Biochemist: The site on this target, a bacterial PadR N-terminal domain-containing transcription regulator, mixes small helical side chains and greasy patches with charged residues and loops. How does a binder cover the nonpolar parts without stranding polar groups away from water?

The target sequence is: MDTLLSTRTAILTVLVQDRSFGLEIIEKVRARTEGKIVLDEGSVYPALKALEREGLVRSFEGEPLAERGGRPRRYYELTGEGRRAALEQKPAVSGGLLRPVGAF

The starting 90-residue minibinder is: SKEREEAIKLLEKMEKTVDAQIKFTKENFDQGEPKTKRILRKLKQMKTYLILIKMVVKHYEPNEDGRILANNLLKQHASLAKEVVEVANQ

Structural biologist: It begins with its second helix laying Ile51, Leu52 and Met55 against a surface that includes target Thr9, Thr13, Thr33 and Ile37. The following loop and third helix extend the contact, and binder Asp65 forms a salt bridge with target Arg83. None of these binders has been made or tested, so every structure and outcome is computed.

Biochemist: For the first trial, what is your best estimate: do the binder mutations Y60I and L73T strengthen, weaken or preserve binding?

Structural biologist: They weaken it greatly, by this estimate, so the starting design stays. In the binder's loop, Tyr60 hydrogen-bonds to the backbone of target Thr13 and rests against Thr13, Val16 and Gln17. Isoleucine only grazes the last two. In helix 3, Thr73 loses leucine's faint contacts, and the binder shifts. I suspect the missing ring and hydroxyl, though the mutations are not separated.

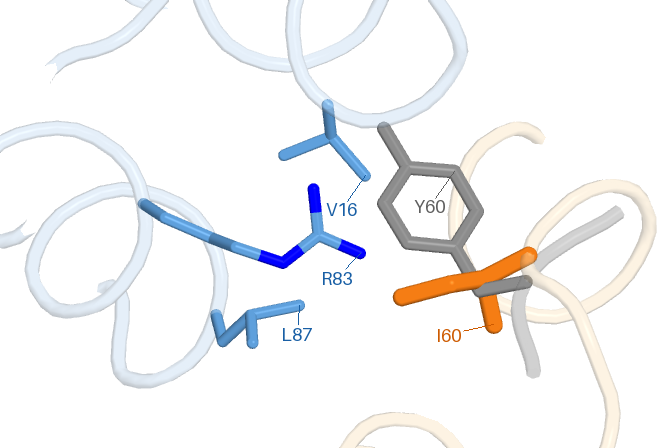
Y60I is shown with the old binder overlaid on the new pose, the old side chain gray, the new one orange, and target Val16, Arg83 and Leu87 blue. These views use one predicted model apiece and draw its polar contacts as dashes; only those that persist from model to model count as bonds in the text.

Biochemist: After A70V and K75N, does binding go down?

Structural biologist: No, it is predicted to go up, and both mutations carry forward. Neither original helix 3 residue holds a steady contact. Now Val70 meets target Val101 and Phe104, and Asn75 meets target Val93. The pose changes, bringing binder Ala7 and Leu10 against the target's C-terminal stretch too. Covering those nonpolar residues plausibly explains the pair's gain.

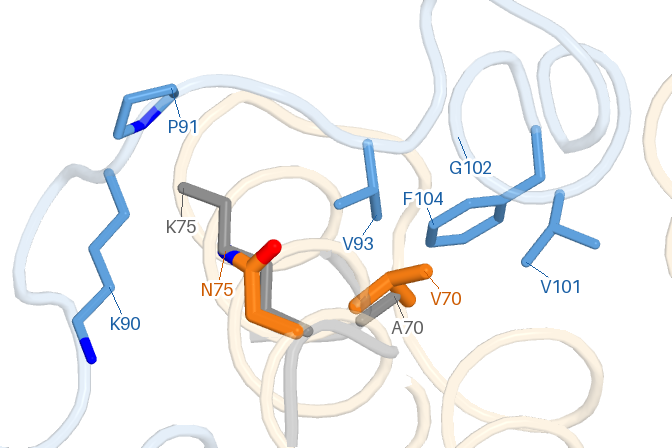
A70V and K75N appear near target Val93, Val101 and Phe104, with the old binder overlaid on the new pose.

Biochemist: Should Y49L go into an affinity-maturation round?

Structural biologist: It is optional, since predicted binding seems unaffected, and it is not kept here. Tyr49 in helix 2 leans on target Thr9, which leucine hardly reaches. That contact apparently contributes little.

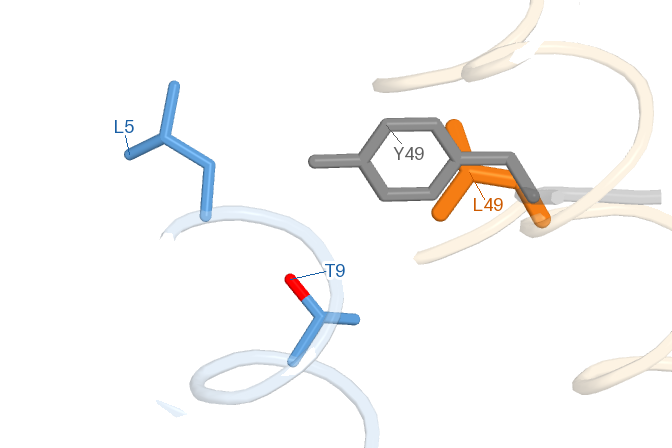
Y49L is shown beside target Leu5 and Thr9.

Biochemist: Does R67S give better affinity than the best design so far?

Structural biologist: No, poorer predicted affinity. Arg67 in helix 3 lies against target Phe104, while serine only skims target residues 101 to 104. Binder Ala7 and Leu10 lose contacts as well. A long side chain may help support this end of the target.

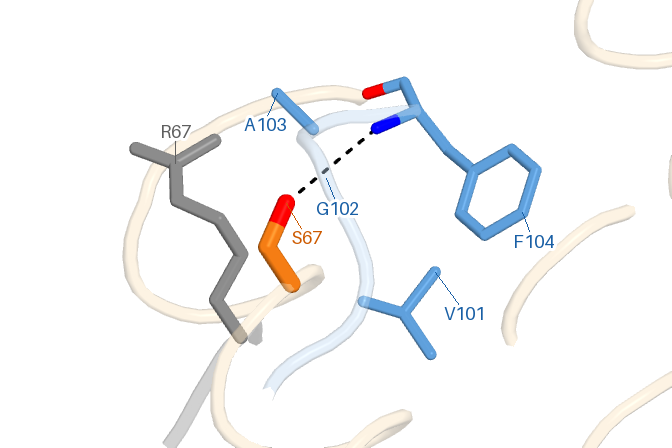
R67S is shown with target Val101, Gly102, Ala103 and Phe104.

Biochemist: Would you estimate that E3D with I68T strengthens, weakens or preserves binding?

Structural biologist: Preserves it, by this estimate, and neither is kept. Either acid at position 3 in helix 1 merely brushes the target's tail. In helix 3, Thr68 retains isoleucine's contact with target Leu87 but loses Gln89, which seems tolerable.

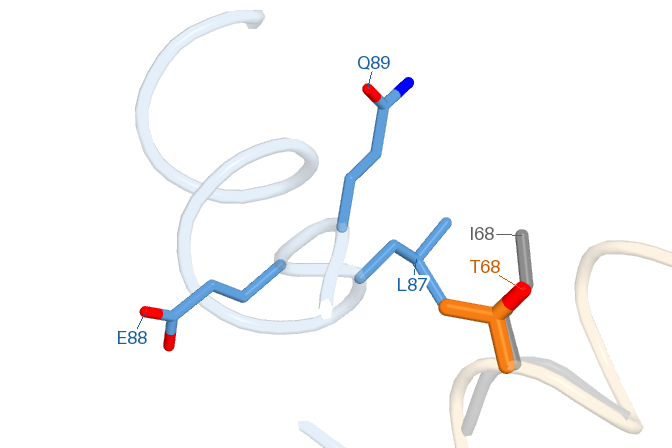
I68T is shown beside target Leu87, Glu88 and Gln89.

Biochemist: Does binding drop after H59W?

Structural biologist: No, it stays level in the prediction, so His59 remains at the end of helix 2. Tryptophan gives up a hydrogen bond to the backbone of target Arg32, but still lies against that residue and keeps its own backbone bond to target Gln17. Either ring may provide enough packing.

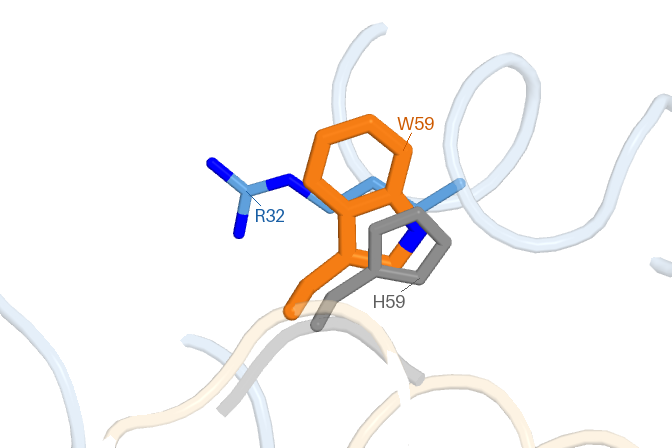
H59W is shown next to target Arg32.

Biochemist: Do A7F and Y60S belong in a maturation round?

Structural biologist: No, they are predicted to undermine binding. Position 7 in helix 1 trades target Val101 for Pro100. Ser60 hydrogen-bonds to target Gln17, but loses tyrosine's packing and its bond to target Thr13. A small polar group looks a poor substitute for the ring, although Phe7 may share the blame.

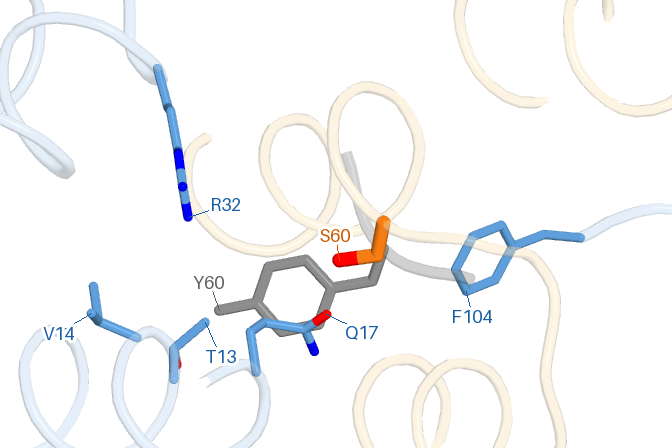
Y60S is shown with target Thr13, Gln17 and Arg32.

Biochemist: Does Y60S paired with N71T improve on the best design so far?

Structural biologist: No, computed affinity is far poorer. Ser60 makes the same exchange as before. In helix 3, Asn71 hydrogen-bonds to the backbone of target Lys90 and Val93 and touches Ala92, whereas threonine just grazes target Gln89. Loosening two separate parts of the interface probably compounds the damage.

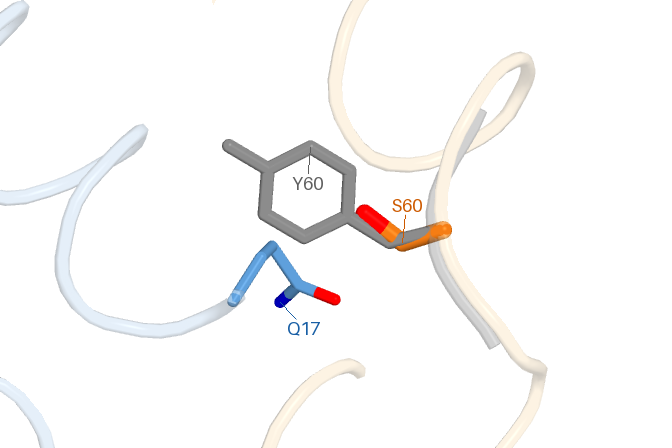
Y60S appears near target Gln17, with the old binder overlaid on the new pose.

Biochemist: What is your estimate for R67K with L73F: stronger, weaker or preserved binding?

Structural biologist: Preserved, as modelled, and neither is adopted. Lys67 loses arginine's contact with target Phe104, while Phe73 settles onto target Thr9 and Thr13, which leucine scarcely reaches. The binder moves, and the larger ring may offset what is lost along the target's tail.

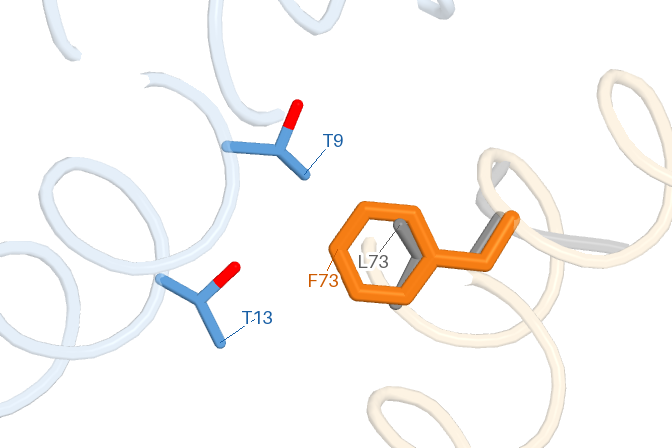
L73F appears near target Thr9 and Thr13, with the old binder overlaid on the new pose.

Biochemist: With H59S and V70H, does binding fall?

Structural biologist: Yes, predicted binding falls sharply. Ser59 loses histidine's packing and hydrogen bond with target Arg32. His70 hardly meets target Phe104, where valine covers both it and Val101. Serine is probably too small and histidine too polar for these respective places, but their shares are unresolved.

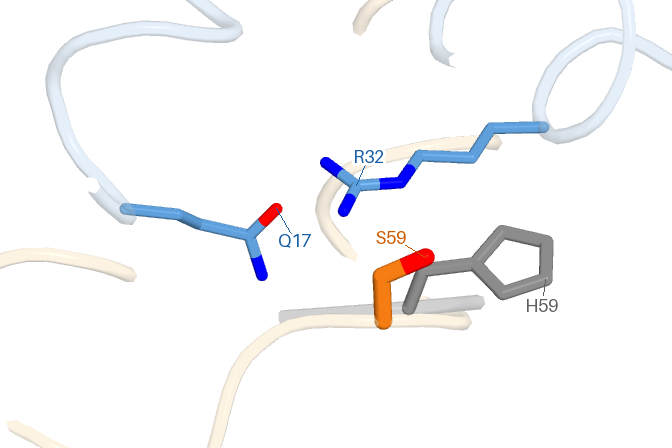
H59S is shown with target Gln17 and Arg32.

Biochemist: Should K44V and N71W go forward for maturation?

Structural biologist: No, they are expected to weaken binding. Position 44 in helix 2 touches target Met1 either way. Trp71 loses asparagine's bonds to the target backbone and only brushes target Gln89, and the pose shifts. This loop may suit a compact amide better than a bulky ring.

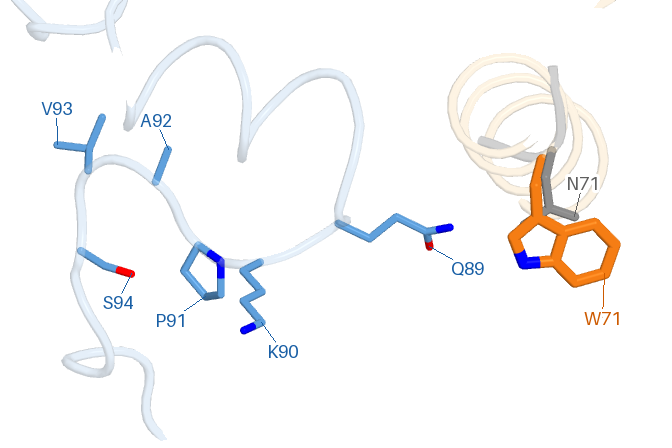
N71W is shown along target residues Gln89 to Ser94.

Biochemist: Do P62N and N75K give better affinity than the best design so far?

Structural biologist: No, poorer modelled affinity. Binder loop position 62 keeps its contact with target Phe104, although removing proline may loosen the loop. Restoring Lys75 sacrifices the packing against target Val93 for glancing contacts with Gln89 and Leu98. That is consistent with Asn75 helping, without proving it.

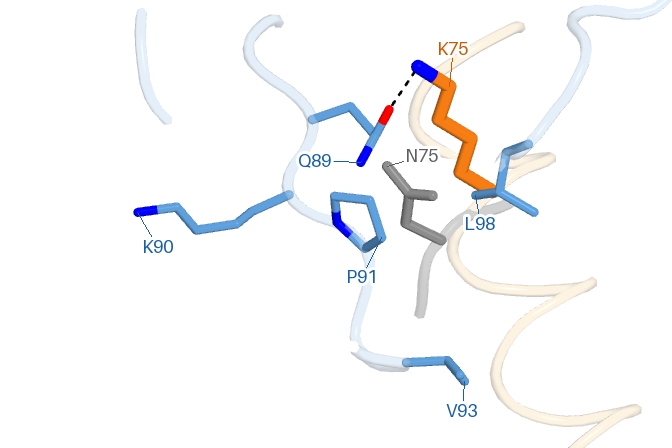
N75K is shown near target Gln89, Val93 and Leu98.

Biochemist: Would Y49L together with G66S strengthen, weaken or preserve binding?

Structural biologist: Strengthen it, by this estimate, and both join the best design so far. Leu49 again eases off target Thr9, and position 66 in helix 3 only skims target Phe104 before and after. Since Y49L alone is neutral, Ser66 seems to matter, by itself or in combination. The contacts do not explain the gain, though replacing a flexible glycine might steady the helix.

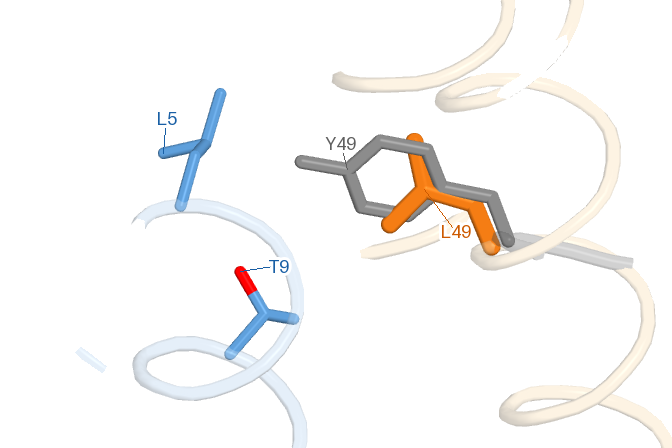
Y49L is shown with target Leu5 and Thr9.

Biochemist: Does binding decline after I68L?

Structural biologist: No, it is predicted to rise, and Leu68 is carried forward. Both isomers sit against target Leu87 and Gln89, but binder Asn72 now gains contact with target Glu88. Leucine branches farther from the backbone and generally suits helices better, so it may seat this part of helix 3 more comfortably.

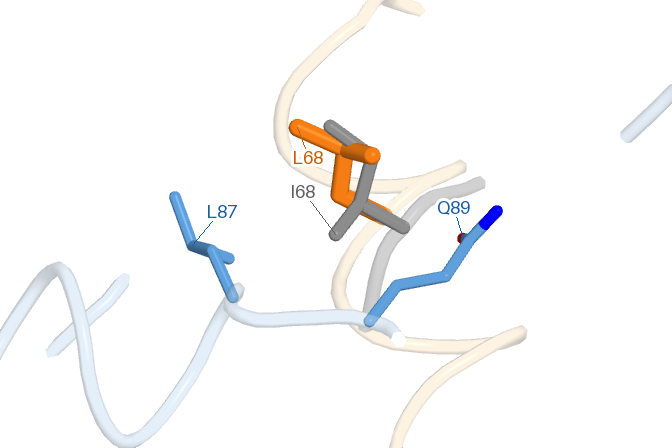
I68L is shown beside target Leu87 and Gln89.

Biochemist: Are L49F and L74F worth including in a maturation round?

Structural biologist: They are optional, with computed binding about unchanged, and are left out. Phe49 regains contact with target Thr9. Phe74 in helix 3 keeps leucine's contact with target Leu98 and adds Pro100, while binder Leu69 loses target Thr13. The extra aromatic surface brings no evident net benefit.

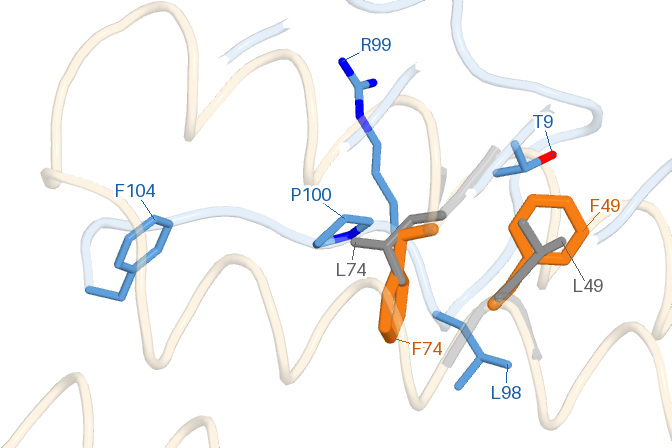
L49F and L74F are shown with target Thr9, Leu98 and Pro100.

Biochemist: Does H59D with L69I beat the affinity of the best design so far?

Structural biologist: No, predicted affinity is poorer. One might expect Asp59 to pair with target Arg32, but it hardly reaches it and loses histidine's hydrogen bond and packing. In helix 3, Ile69 keeps target Val16 while trading Thr13 for Leu87. Either change could hurt, though the result again fits a preference for a ring at binder position 59.

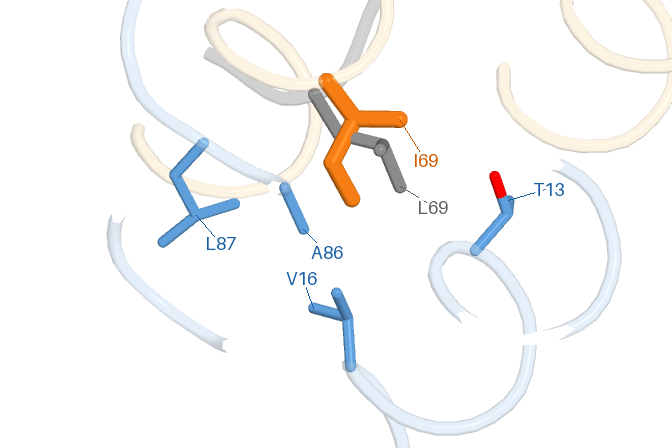
L69I is shown among target Thr13, Val16, Ala86 and Leu87.

Biochemist: By your estimate, do N72L and N75L strengthen, weaken or preserve binding?

Structural biologist: They are predicted to weaken it greatly. In the best design so far, Asn72 hydrogen-bonds to the backbone of target Ala85 and Ala86, and Asn75 to that of target Lys90. Leucine side chains cannot do this. Leu72 rests on target Ala86 and Gln89, Leu75 finds no lasting partner, and the binder shifts. Exposed backbone here seems to need polar partners.

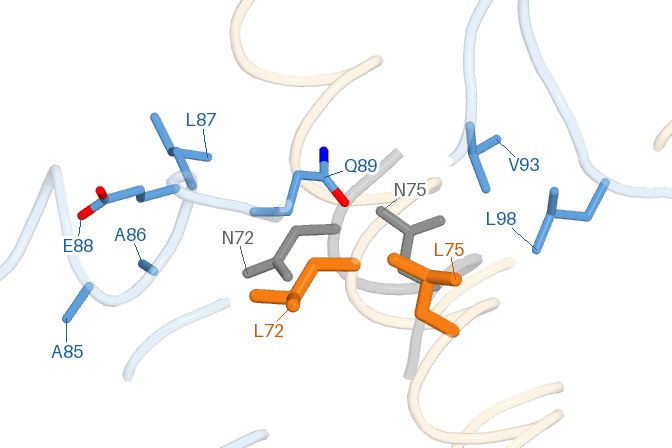
N72L and N75L are shown near target Ala85, Ala86, Gln89 and Val93.

Biochemist: After E15T and R41K, does binding go down?

Structural biologist: No, it is expected to stay level, and neither is kept. Thr15 in helix 1 loses glutamate's salt bridge to target Lys36, while Lys41 in helix 2 preserves arginine's bridge to target Asp2. Binder Lys54 also no longer sits near target Lys36, so reduced repulsion may balance the loss.

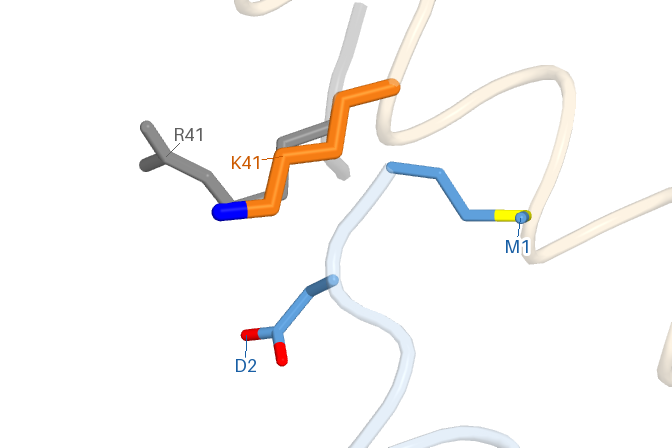
R41K is shown beside target Met1 and Asp2.

Biochemist: Which design ranks highest across these trials?

Structural biologist: The one carrying Y49L, G66S, I68L, A70V and K75N. Its predicted binding is far better than the starting design's, and its interface is modelled with confidence.

Its sequence is: SKEREEAIKLLEKMEKTVDAQIKFTKENFDQGEPKTKRILRKLKQMKTLLILIKMVVKHYEPNEDSRLLVNNLLNQHASLAKEVVEVANQ

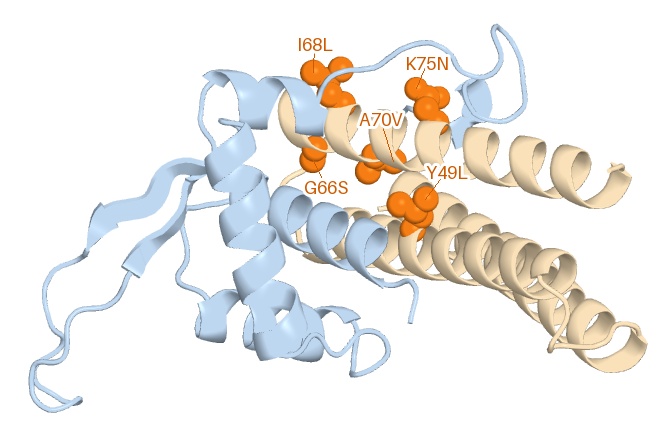
The whole final complex shows the target in pale blue and the binder in pale orange, with side chains that differ from the start as orange spheres.

Biochemist: So what does this target want from a binder?

Structural biologist: The predictions favor nonpolar packing bordered by hydrogen bonds to the target's backbone. Binder Ile51, Leu52 and Met55 cover the patch around target Thr33 and Ile37, and binder Arg41 and Asp65 supply salt bridges, although of these only position 41 is varied. A ring is favored at binder position 59, against target Arg32, and tyrosine at 60, against target Thr13 and Gln17.

Along helix 3, they favor serine at 66, leucine at 68 against target Leu87, leucine at 69 against target Thr13 and Val16, and valine at 70 against target Phe104. Arginine fares better than serine at 67, and asparagines at 71, 72 and 75 offer hydrogen bonds to the target's stretch from Ala85 to Lys90.

They argue against shrinking binder residues 59 and 60, putting histidine at 70, or replacing those amides with greasy side chains, with the caution that most of this evidence comes from paired mutations. Larger aromatic residues at 49, 73 and 74 add contacts without a predicted gain in the combinations tried.